Recognition of a helical surface on Cas2 by a nanobody

The surface covered by the binder is built mainly of helices, with loops at its edge, and mixes nonpolar side chains with charges of both signs. It belongs to the CRISPR-associated endoribonuclease Cas2 from Methanomicrobiales. Every structure here, and every gain, loss or tie in binding, is a computational estimate rather than a measurement.

Target sequence: MFVWVAYDISDNNLRTRIADHCKDLGLVRFQKSIFLGESDRATLQMLASLIRREMEEDASGEEDSVAIGTLCGSCQKSLITLGKPVDGSKYRRRPFVIIG

Starting nanobody: QVQLQESGGGLVQAGGSLRLSCAASGRTSSIKIFGWFRQAPGKEREFVAAIYSRSGRTNYADSVKGRFTISRDNAKNTVYLQMNSLKPEDTAVYYCAANASYSGGGAELYWGQGTQVTVSS

Co-folded model of the target and the binder:
């Protein structure tokens, strides 16, 4: 299962903190304002809680939005990408800890 | 590697309290976030609470806000979940989790074995 996050956030600092939460929970930047990674629903719930608090505390603008969802493993194969090539191996779950 | 060991689970009457502990060992300096999750029989694992190691910022699922408190003892690499005003719906196996970052820019959650909490009516 894949988790994705898409955001449209006007404040630079808030946008950076949202991106950092995505990275901290194992998602990789897919587009400028989109993160994607192999994950699970429990991690999706944690990420949503972290982002919600950021938006509440920093008084996000009326036009700001964040969407968080899933894709099934086979569903991601239907993605069509145009322009710059996308390396899909970056979004797979890593089954072991890297020491160093 | 990060190893997590939960303790403090048990049987308690509705309205009672329990405190869970999670001791972290191994490569603990790389941990940025600790979390508590729970899984009731026949249900998916769900988020309960999280705390950032450095800032101490906390987050809670709506179902536990005001009743549960996550905290951390920096000196002991131990995270706690204080559970008050317990309800039968809180009955579950509770899991501690921690993130670990890779030097290559990835991260992953590590899980403890779980501790059973049973709330009787």
């Amino acid at each position: 299962m894949f988790v994705w996050v898409a955001y449209d956030i006007s404040d630079n600092n808030l946008r950076t903190r949202i991106a950092d939460h995505c990275k901290d929970l194992g998602l990789v930047r897919f587009q400028k304002s989109i993160f994607l990674g192999e994950s699970d629903r429990a991690t999706l719930q944690m990420l949503a809680s972290l982002i919600r608090r950021e938006m509440e505390e920093d008084a996000s603008g009326e036009e700001d939005s964040v969407a968080i969802g899933t894709l099934c493993g086979s569903c991601q194969k239907s993605l069509i990408t145009l322009g710059k090539p996308v390396d899909g191996s970056k979004y797979r779950r890593r089954p072991f800890v890297i020491i160093g | 590697q990060v190893q997590l060991q939960e303790s403090g689970g048990g049987l308690v009457q509705a309205g009672g309290s329990l405190r869970l502990s999670c001791a972290a060992s191994g490569r603990t300096s790389s941990i940025k976030i600790f979390g508590w999750f729970r899984q009731a029989p026949g249900k998916e694992r769900e988020f309960v609470a999280a705390i950032y190691s450095r800032s101490g910022r906390t987050n809670y699922a709506d179902s536990v806000k005001g009743r549960f408190t996550i905290s951390r003892d920096n000196a002991k690499n131990t995270v706690y979940l204080q559970m008050n005003s317990l309800k039968p719906e809180d009955t579950a196996v509770y899991y501690c989790a921690a993130n670990a970052s890779y030097s290559g820019g990835g991260a992953e959650l590590y899980w403890g074995q779980g501790t059973q909490v049973t709330v009787s009516s």

Numbering runs sequentially along each chain, without an antibody scheme. All mutations are in the binder, and each variant is compared with its parent, the leading design at that point.

1. Three mutations are made together: p.Arg27Gln, p.Ile33Met and p.Tyr110Leu. The predicted outcome is a decline in binding. In the parent, CDR1 residue Ile33 rests against target Met46, Tyr110 in CDR3 grazes target Phe96, and Arg27 has no lasting contact. The variant cannot be placed reliably on Cas2, so the cause is unclear.

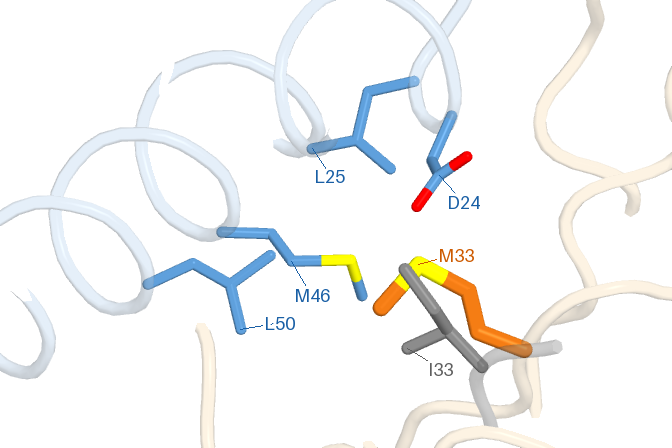
The p.Ile33Met site near target Met46 and Leu50, with the old side chain in gray, the new in orange and target residues in blue. Throughout, dashed lines are the polar contacts of just the one model drawn; the text counts only contacts that most of the models share.

2. With p.Phe34Met, p.Thr58Gln and p.Ala107Glu, predicted binding comes out weaker than the parent's. The parent's Phe34 brushes target Met46, its Thr58 in CDR2 makes a backbone hydrogen bond to target Arg53, and its Ala107 in CDR3 lies against target Asp24. A glutamate beside that aspartate could be repelled, but the variant's position is too uncertain to tell.

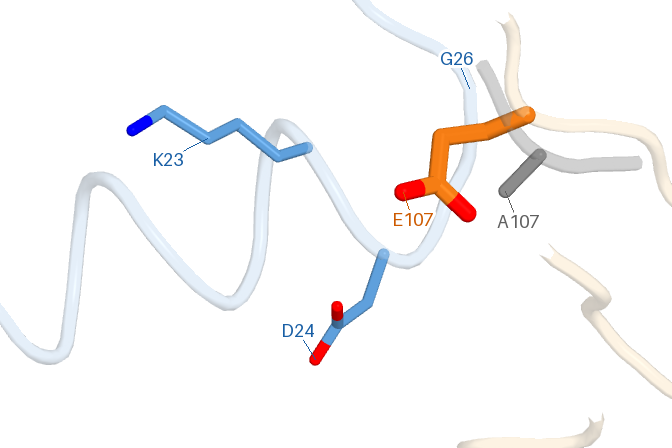
The p.Ala107Glu site with target Lys23, Asp24 and Gly26.

3. The variant carrying p.Arg57Gln and p.Asn59His shows greatly reduced binding in the prediction. In the parent's CDR2, Arg57 forms salt bridges with target Glu54 and Glu57, despite the nearby positive charges of Arg17 and Arg53. Binder Asn59 fits against target Ser49, Leu50 and Arg53 and hydrogen-bonds to the Ser49 backbone. No dependable complex emerges; lost charge pairing or a crowded imidazole ring could be responsible.

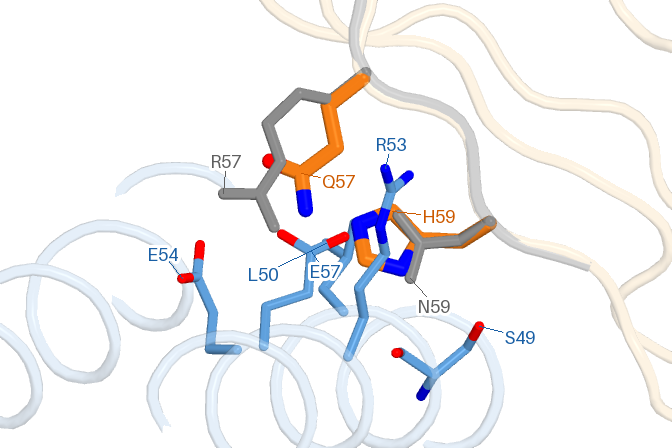
Mutations p.Asn59His and p.Arg57Gln, overlaid on the parent's pose, with target Ser49, Arg53, Glu54 and Glu57.

4. A single mutation, p.Asn99His, is made in CDR3. The computed outcome is essentially no change. Asparagine hydrogen-bonds to the backbone of target Asp24, whereas histidine bonds to Thr43 and lies against Leu25, Thr43 and Met46. Binder Ile33, Tyr52 and Trp111 gain contacts while Ala107 leaves target Asp24. The exchanges seem to balance, and the parent stays.

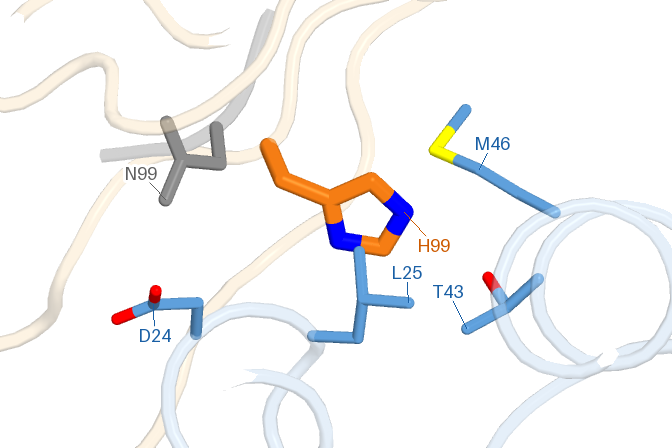
The p.Asn99His site among target Asp24, Leu25, Thr43 and Met46.

5. With p.Thr58Ile and p.Ala107Phe, modelled binding is far weaker than the parent's. Binder Thr58, beside target Arg53, loses its hydroxyl, and a large ring replaces the methyl group that touches target Asp24. Either could disturb the fit, but the model finds no convincing arrangement to examine.

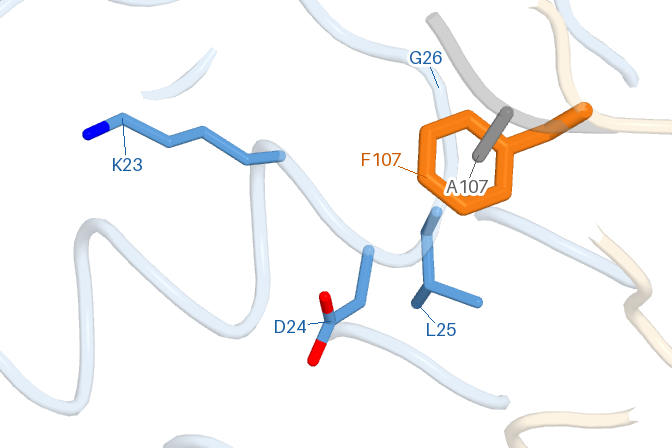
The p.Ala107Phe site with target Lys23, Asp24, Leu25 and Gly26.

6. The variant combining p.Phe34Tyr, p.Tyr52Val and p.Ala107Gln shows improved predicted binding and becomes the parent. The binder shifts on the target. Gln107 trades alanine's contact with target Asp24 for Gly26 and Arg93, hydrogen-bonding to Ser39 and, through backbone, to Arg93. Val52 gives up tyrosine's hydrogen bonds to target His21 and Asp24 but still meets Leu50, and Tyr34 only skims Met46, as phenylalanine does.

Binder Ile33 adds contacts with target Leu25 and Leu50, and Thr58 bonds further to Arg53. The salt bridges of binder Lys32 and Glu44 disappear, as does a backbone hydrogen bond from Phe47. The gain belongs to the three mutations jointly.

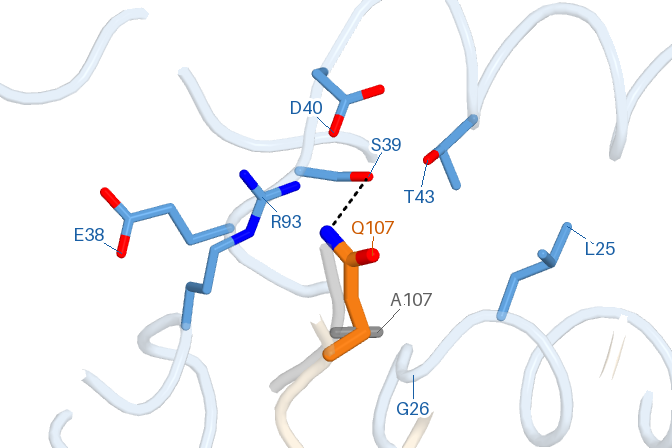
The p.Ala107Gln site, with the earlier binder overlaid on the variant's pose, near target Gly26, Ser39 and Arg93.

7. The next mutations are p.Ile33Asp, p.Ala50Arg and p.Asn59Asp. The predicted outcome is a steep decline. The parent's Ile33 covers target Leu25, Met46 and Leu50, its Ala50 touches Met46, and its Asn59 hydrogen-bonds to Ser49. The variant has no trustworthy placement. Burying charges against this nonpolar patch is a plausible cost, and aspartate also lacks asparagine's side-chain donor.

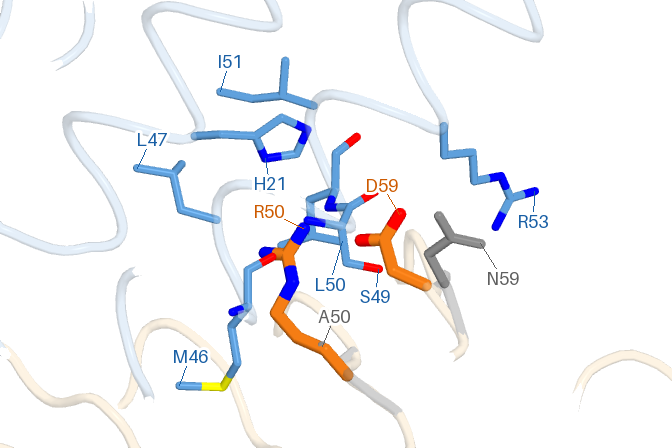
Mutations p.Asn59Asp and p.Ala50Arg, overlaid on the parent's pose, with target Met46, Ser49, Leu50 and Arg53.

8. With p.Ser101Leu in CDR3, predicted binding comes out stronger, and the mutation is kept. Serine's hydrogen bond to the target Asp24 backbone gives way to glancing contacts with Lys23, Asp24 and Gly26. Binder Ile33 now meets target Asp24, Ala50 meets Leu50, and Gln107 exchanges its bond to Ser39 for another to Arg93. Since leucine touches so lightly, the benefit may lie in how its neighbors settle.

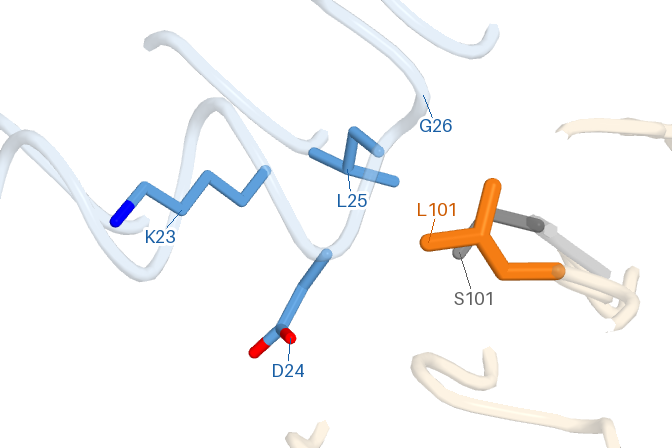
The p.Ser101Leu site beside target Lys23, Asp24, Leu25 and Gly26.

9. The variant with p.Leu101Ser and p.Gly105Ser shows reduced computed binding. Neither serine holds a persistent contact, whereas the parent's Leu101 skirts target Lys23, Asp24 and Gly26 and its Gly105 grazes Arg94. Binder Ala50 also withdraws from target Leu50. This agrees with variant 8 in favoring leucine, although Ser105 may contribute.

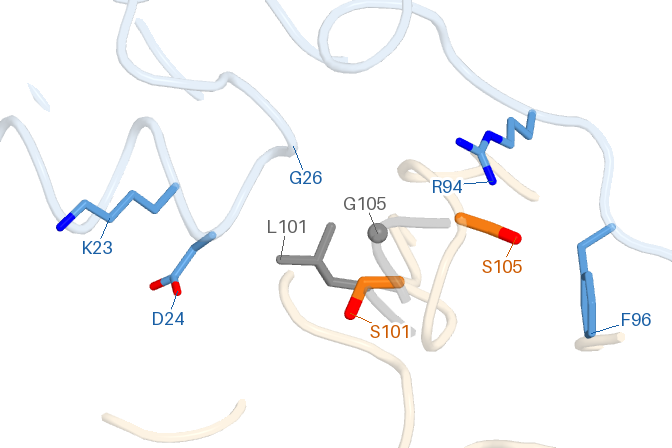
Mutations p.Leu101Ser and p.Gly105Ser near target Asp24, Gly26 and Arg94.

10. CDR3 receives p.Glu108Met. The modelled outcome is a decline in binding. Glutamate only brushes target Pro95, while methionine settles against Phe96. That pairing looks chemically reasonable, and the contacts do not explain the loss.

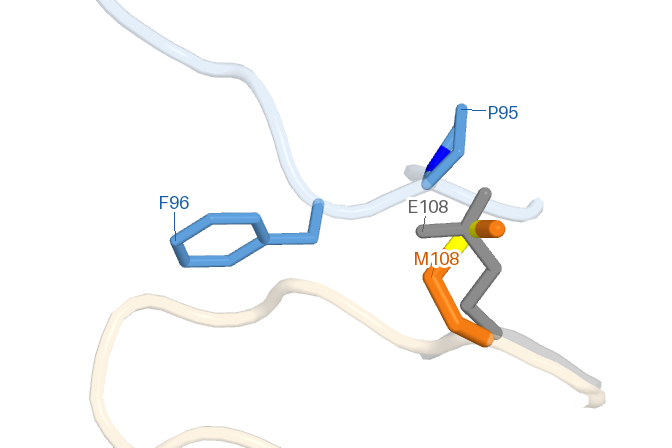
The p.Glu108Met site with target Pro95 and Phe96.

11. With p.Asn99Val, computed binding is stronger than the parent's, and the variant takes its place. In the parent, Asn99 touches target Leu25 and hydrogen-bonds to Thr43; valine nestles against both without that bond. Binder Leu101 gains contact with target Leu25, and Gln107 recovers its bond to Ser39, while Lys32 and Ile33 draw away from Asp24. A compact nonpolar group appears to suit this site better than the amide or, earlier, histidine.

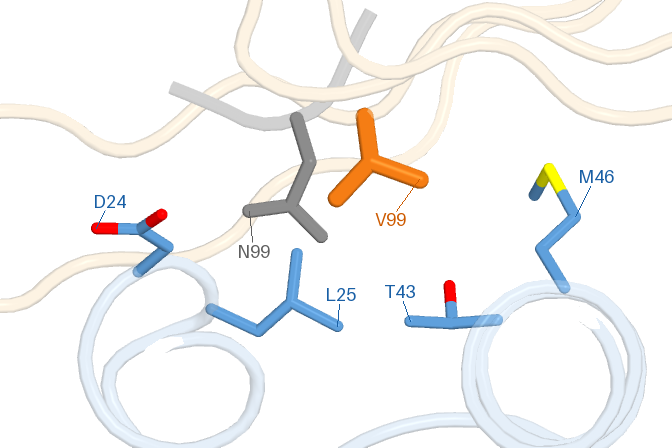
The p.Asn99Val site among target Asp24, Leu25, Thr43 and Met46.

12. The variant bearing p.Val99Ile and p.Leu101Ala shows sharply reduced predicted binding. Both parent residues lean on target Leu25, with Val99 also against Thr43 and Leu101 against Gly26. No well-defined complex results. Isoleucine may fit poorly or alanine may leave a gap; histidine's tolerance at 99, albeit in an earlier pose, cautions against blaming size alone.

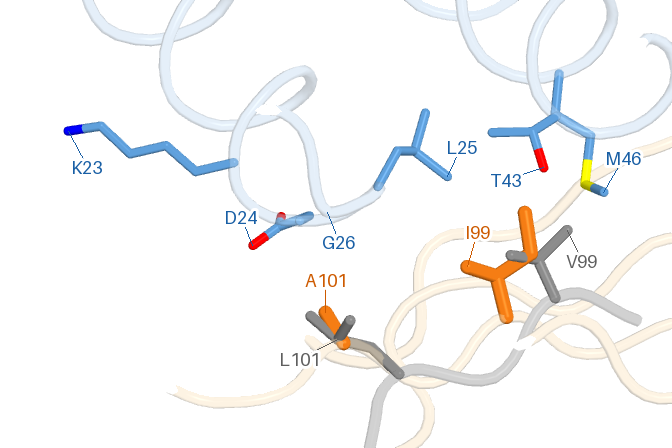
Mutations p.Val99Ile and p.Leu101Ala near target Leu25, Gly26 and Thr43.

13. CDR1 receives p.Lys32Arg. The expected outcome is little or no change, and lysine is retained. It makes only slight contact with target Asp24 and Leu25, whereas arginine forms a salt bridge with Asp24 and a hydrogen bond to its backbone. These bonds may merely repay the cost of displacing water.

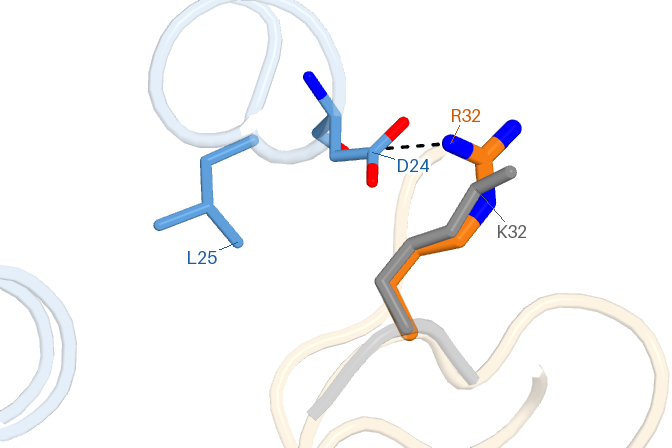
The p.Lys32Arg site with target Asp24 and Leu25.

14. With p.Leu101Met, p.Gly104Arg and p.Gly105Asn, predicted binding is about equal to that of the parent, which stays. Methionine covers target Leu25 and Gly26 just as leucine does. Binder position 104 remains free of the target, and position 105 swaps a faint touch on Arg94 for one on Arg93. Either sizeable nonpolar residue seems to serve at 101.

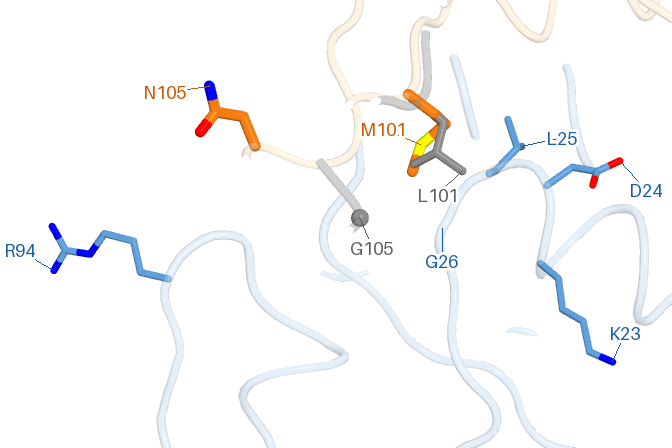
Mutations p.Leu101Met and p.Gly105Asn near target Leu25, Gly26 and Arg94.

15. The variant with p.Tyr102Asp and p.Gln107Trp shows much lower modelled binding. Binder position 102 engages nothing consistently in either form. Tryptophan spreads over target Gly26, Glu38, Ser39, Thr43 and Arg93 and bonds to the Glu38 backbone, but glutamine's hydrogen bonds to Ser39 and the Leu25 backbone vanish. Binder Leu101 and Leu109 lose target Leu25 and Asp40, respectively, suggesting that the ring displaces its neighbors.

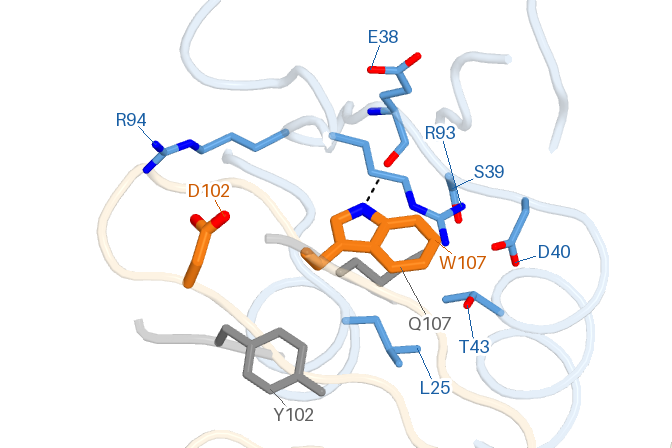
Mutations p.Gln107Trp and p.Tyr102Asp near target Leu25, Glu38, Ser39 and Arg93.

16. The mutation p.Tyr102Asp is made alone. The computed outcome is no appreciable change, and it is not adopted. Aspartate forms a salt bridge with target Arg92 where tyrosine has no regular partner, yet brings no advantage. Its neutrality points to Trp107 as the likely liability in variant 15.

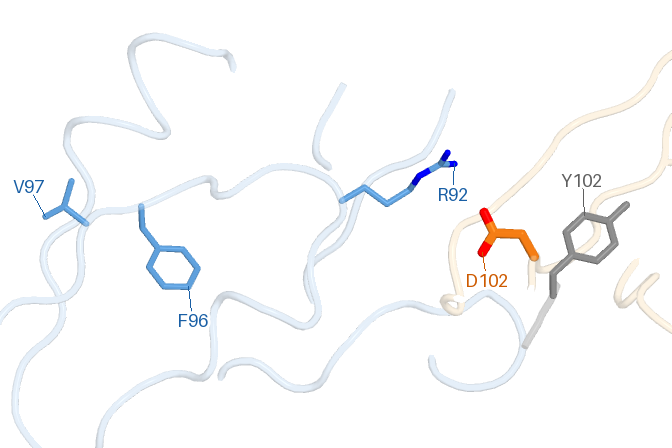
The p.Tyr102Asp site with target Arg92, Phe96 and Val97.

17. With p.Arg27Lys, p.Gln107Thr and p.Leu109Glu, predicted binding falls far below the parent's. The parent's Arg27 is unengaged, its Gln107 bonds to target Leu25 and Ser39, and its Leu109 rests on target Asp40. The variant's docking is unresolved. Threonine may be too short for glutamine's partners, and glutamate may be repelled by Asp40.

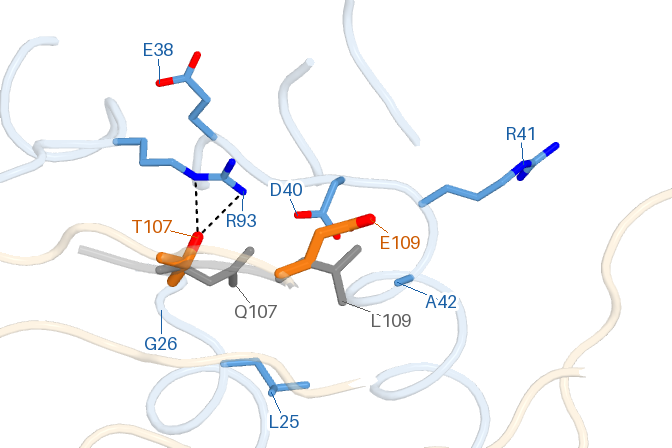
Mutations p.Gln107Thr and p.Leu109Glu near target Leu25, Glu38 and Asp40.

18. The variant with p.Ile33Ala and p.Thr58Ser shows improved computed binding, and both mutations are carried forward. Alanine keeps isoleucine's contact with target Leu25 but relinquishes Met46 and Leu50, and serine preserves threonine's hydrogen bonds to Arg53. Binder Val99 moves from target Thr43 to Met46, Gln107 meets Gly26, and both Leu101 and Gln107 release Leu25. Smaller side chains may permit closer seating, but their separate effects are unknown.

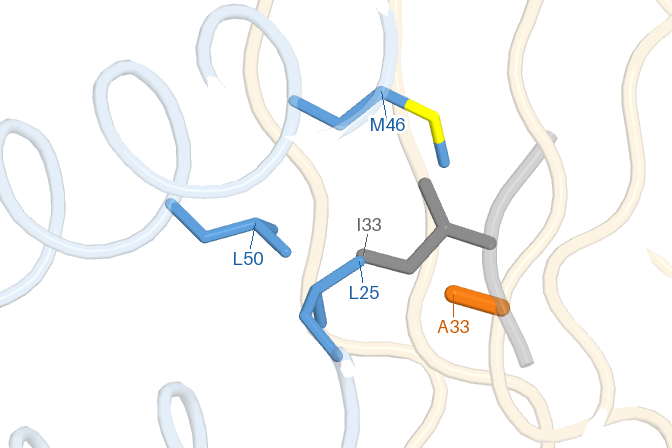
The p.Ile33Ala site facing target Leu25, Met46 and Leu50.

19. CDR1 receives p.Lys32Thr. The predicted outcome is virtually no change, so the parent stands. Threonine lies against target Asp24 and hydrogen-bonds to its backbone, where lysine scarcely makes contact. As with arginine, engaging Asp24 from this position earns nothing evident.

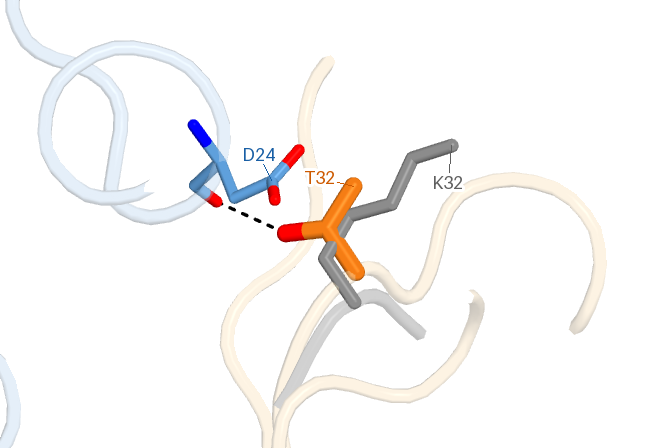
The p.Lys32Thr site beside target Asp24.

The best design overall is variant 18, which carries p.Ile33Ala, p.Phe34Tyr, p.Tyr52Val, p.Thr58Ser, p.Asn99Val, p.Ser101Leu and p.Ala107Gln. Its interface is modelled with confidence, and its predicted binding is far better than the starting nanobody's.

Final sequence: QVQLQESGGGLVQAGGSLRLSCAASGRTSSIKAYGWFRQAPGKEREFVAAIVSRSGRSNYADSVKGRFTISRDNAKNTVYLQMNSLKPEDTAVYYCAAVALYSGGGQELYWGQGTQVTVSS

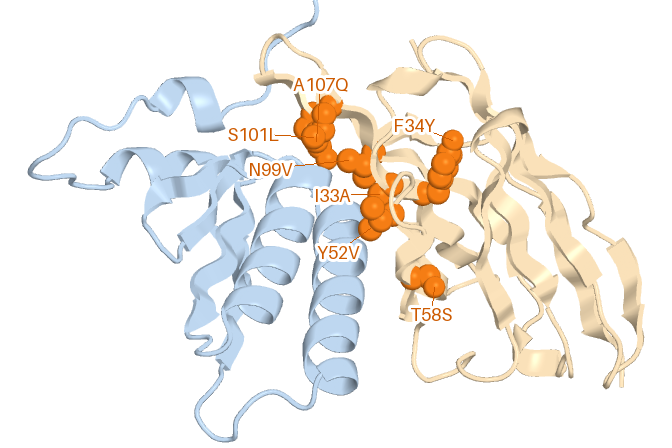
The whole final complex, with the target in pale blue, the binder in pale orange and side chains that differ from the start as orange spheres.

The predictions favor compact nonpolar side chains over the target's Leu25, Met46 and Leu50, supplied by binder Ala33, Ala50, Val52 and Val99. A larger nonpolar residue, leucine or methionine, suits binder position 101 near target Gly26. Framework residues Phe37, Phe47 and Trp111, never varied, extend the cover along the target helix from Ala42 to Ser49.

Polar groups surround this core. The favored designs keep binder Arg57 against target Glu54 and Glu57, a small hydroxyl residue at 58 beside Arg53, Asn59 at Ser49, and Asp62 paired with Arg52. At binder position 107 they favor glutamine, whose flexible amide suits a site lined by target Ser39, Thr43 and Arg93.

The predictions discourage large rings at 107 and methionine at 108 and, less certainly because those mutations come in groups, charges over the nonpolar patch or acids facing target Asp24 and Asp40. Extra salt bridges from binder positions 32 and 102 bring no computed gain, so fit at the core appears to matter more than added bonds at the rim.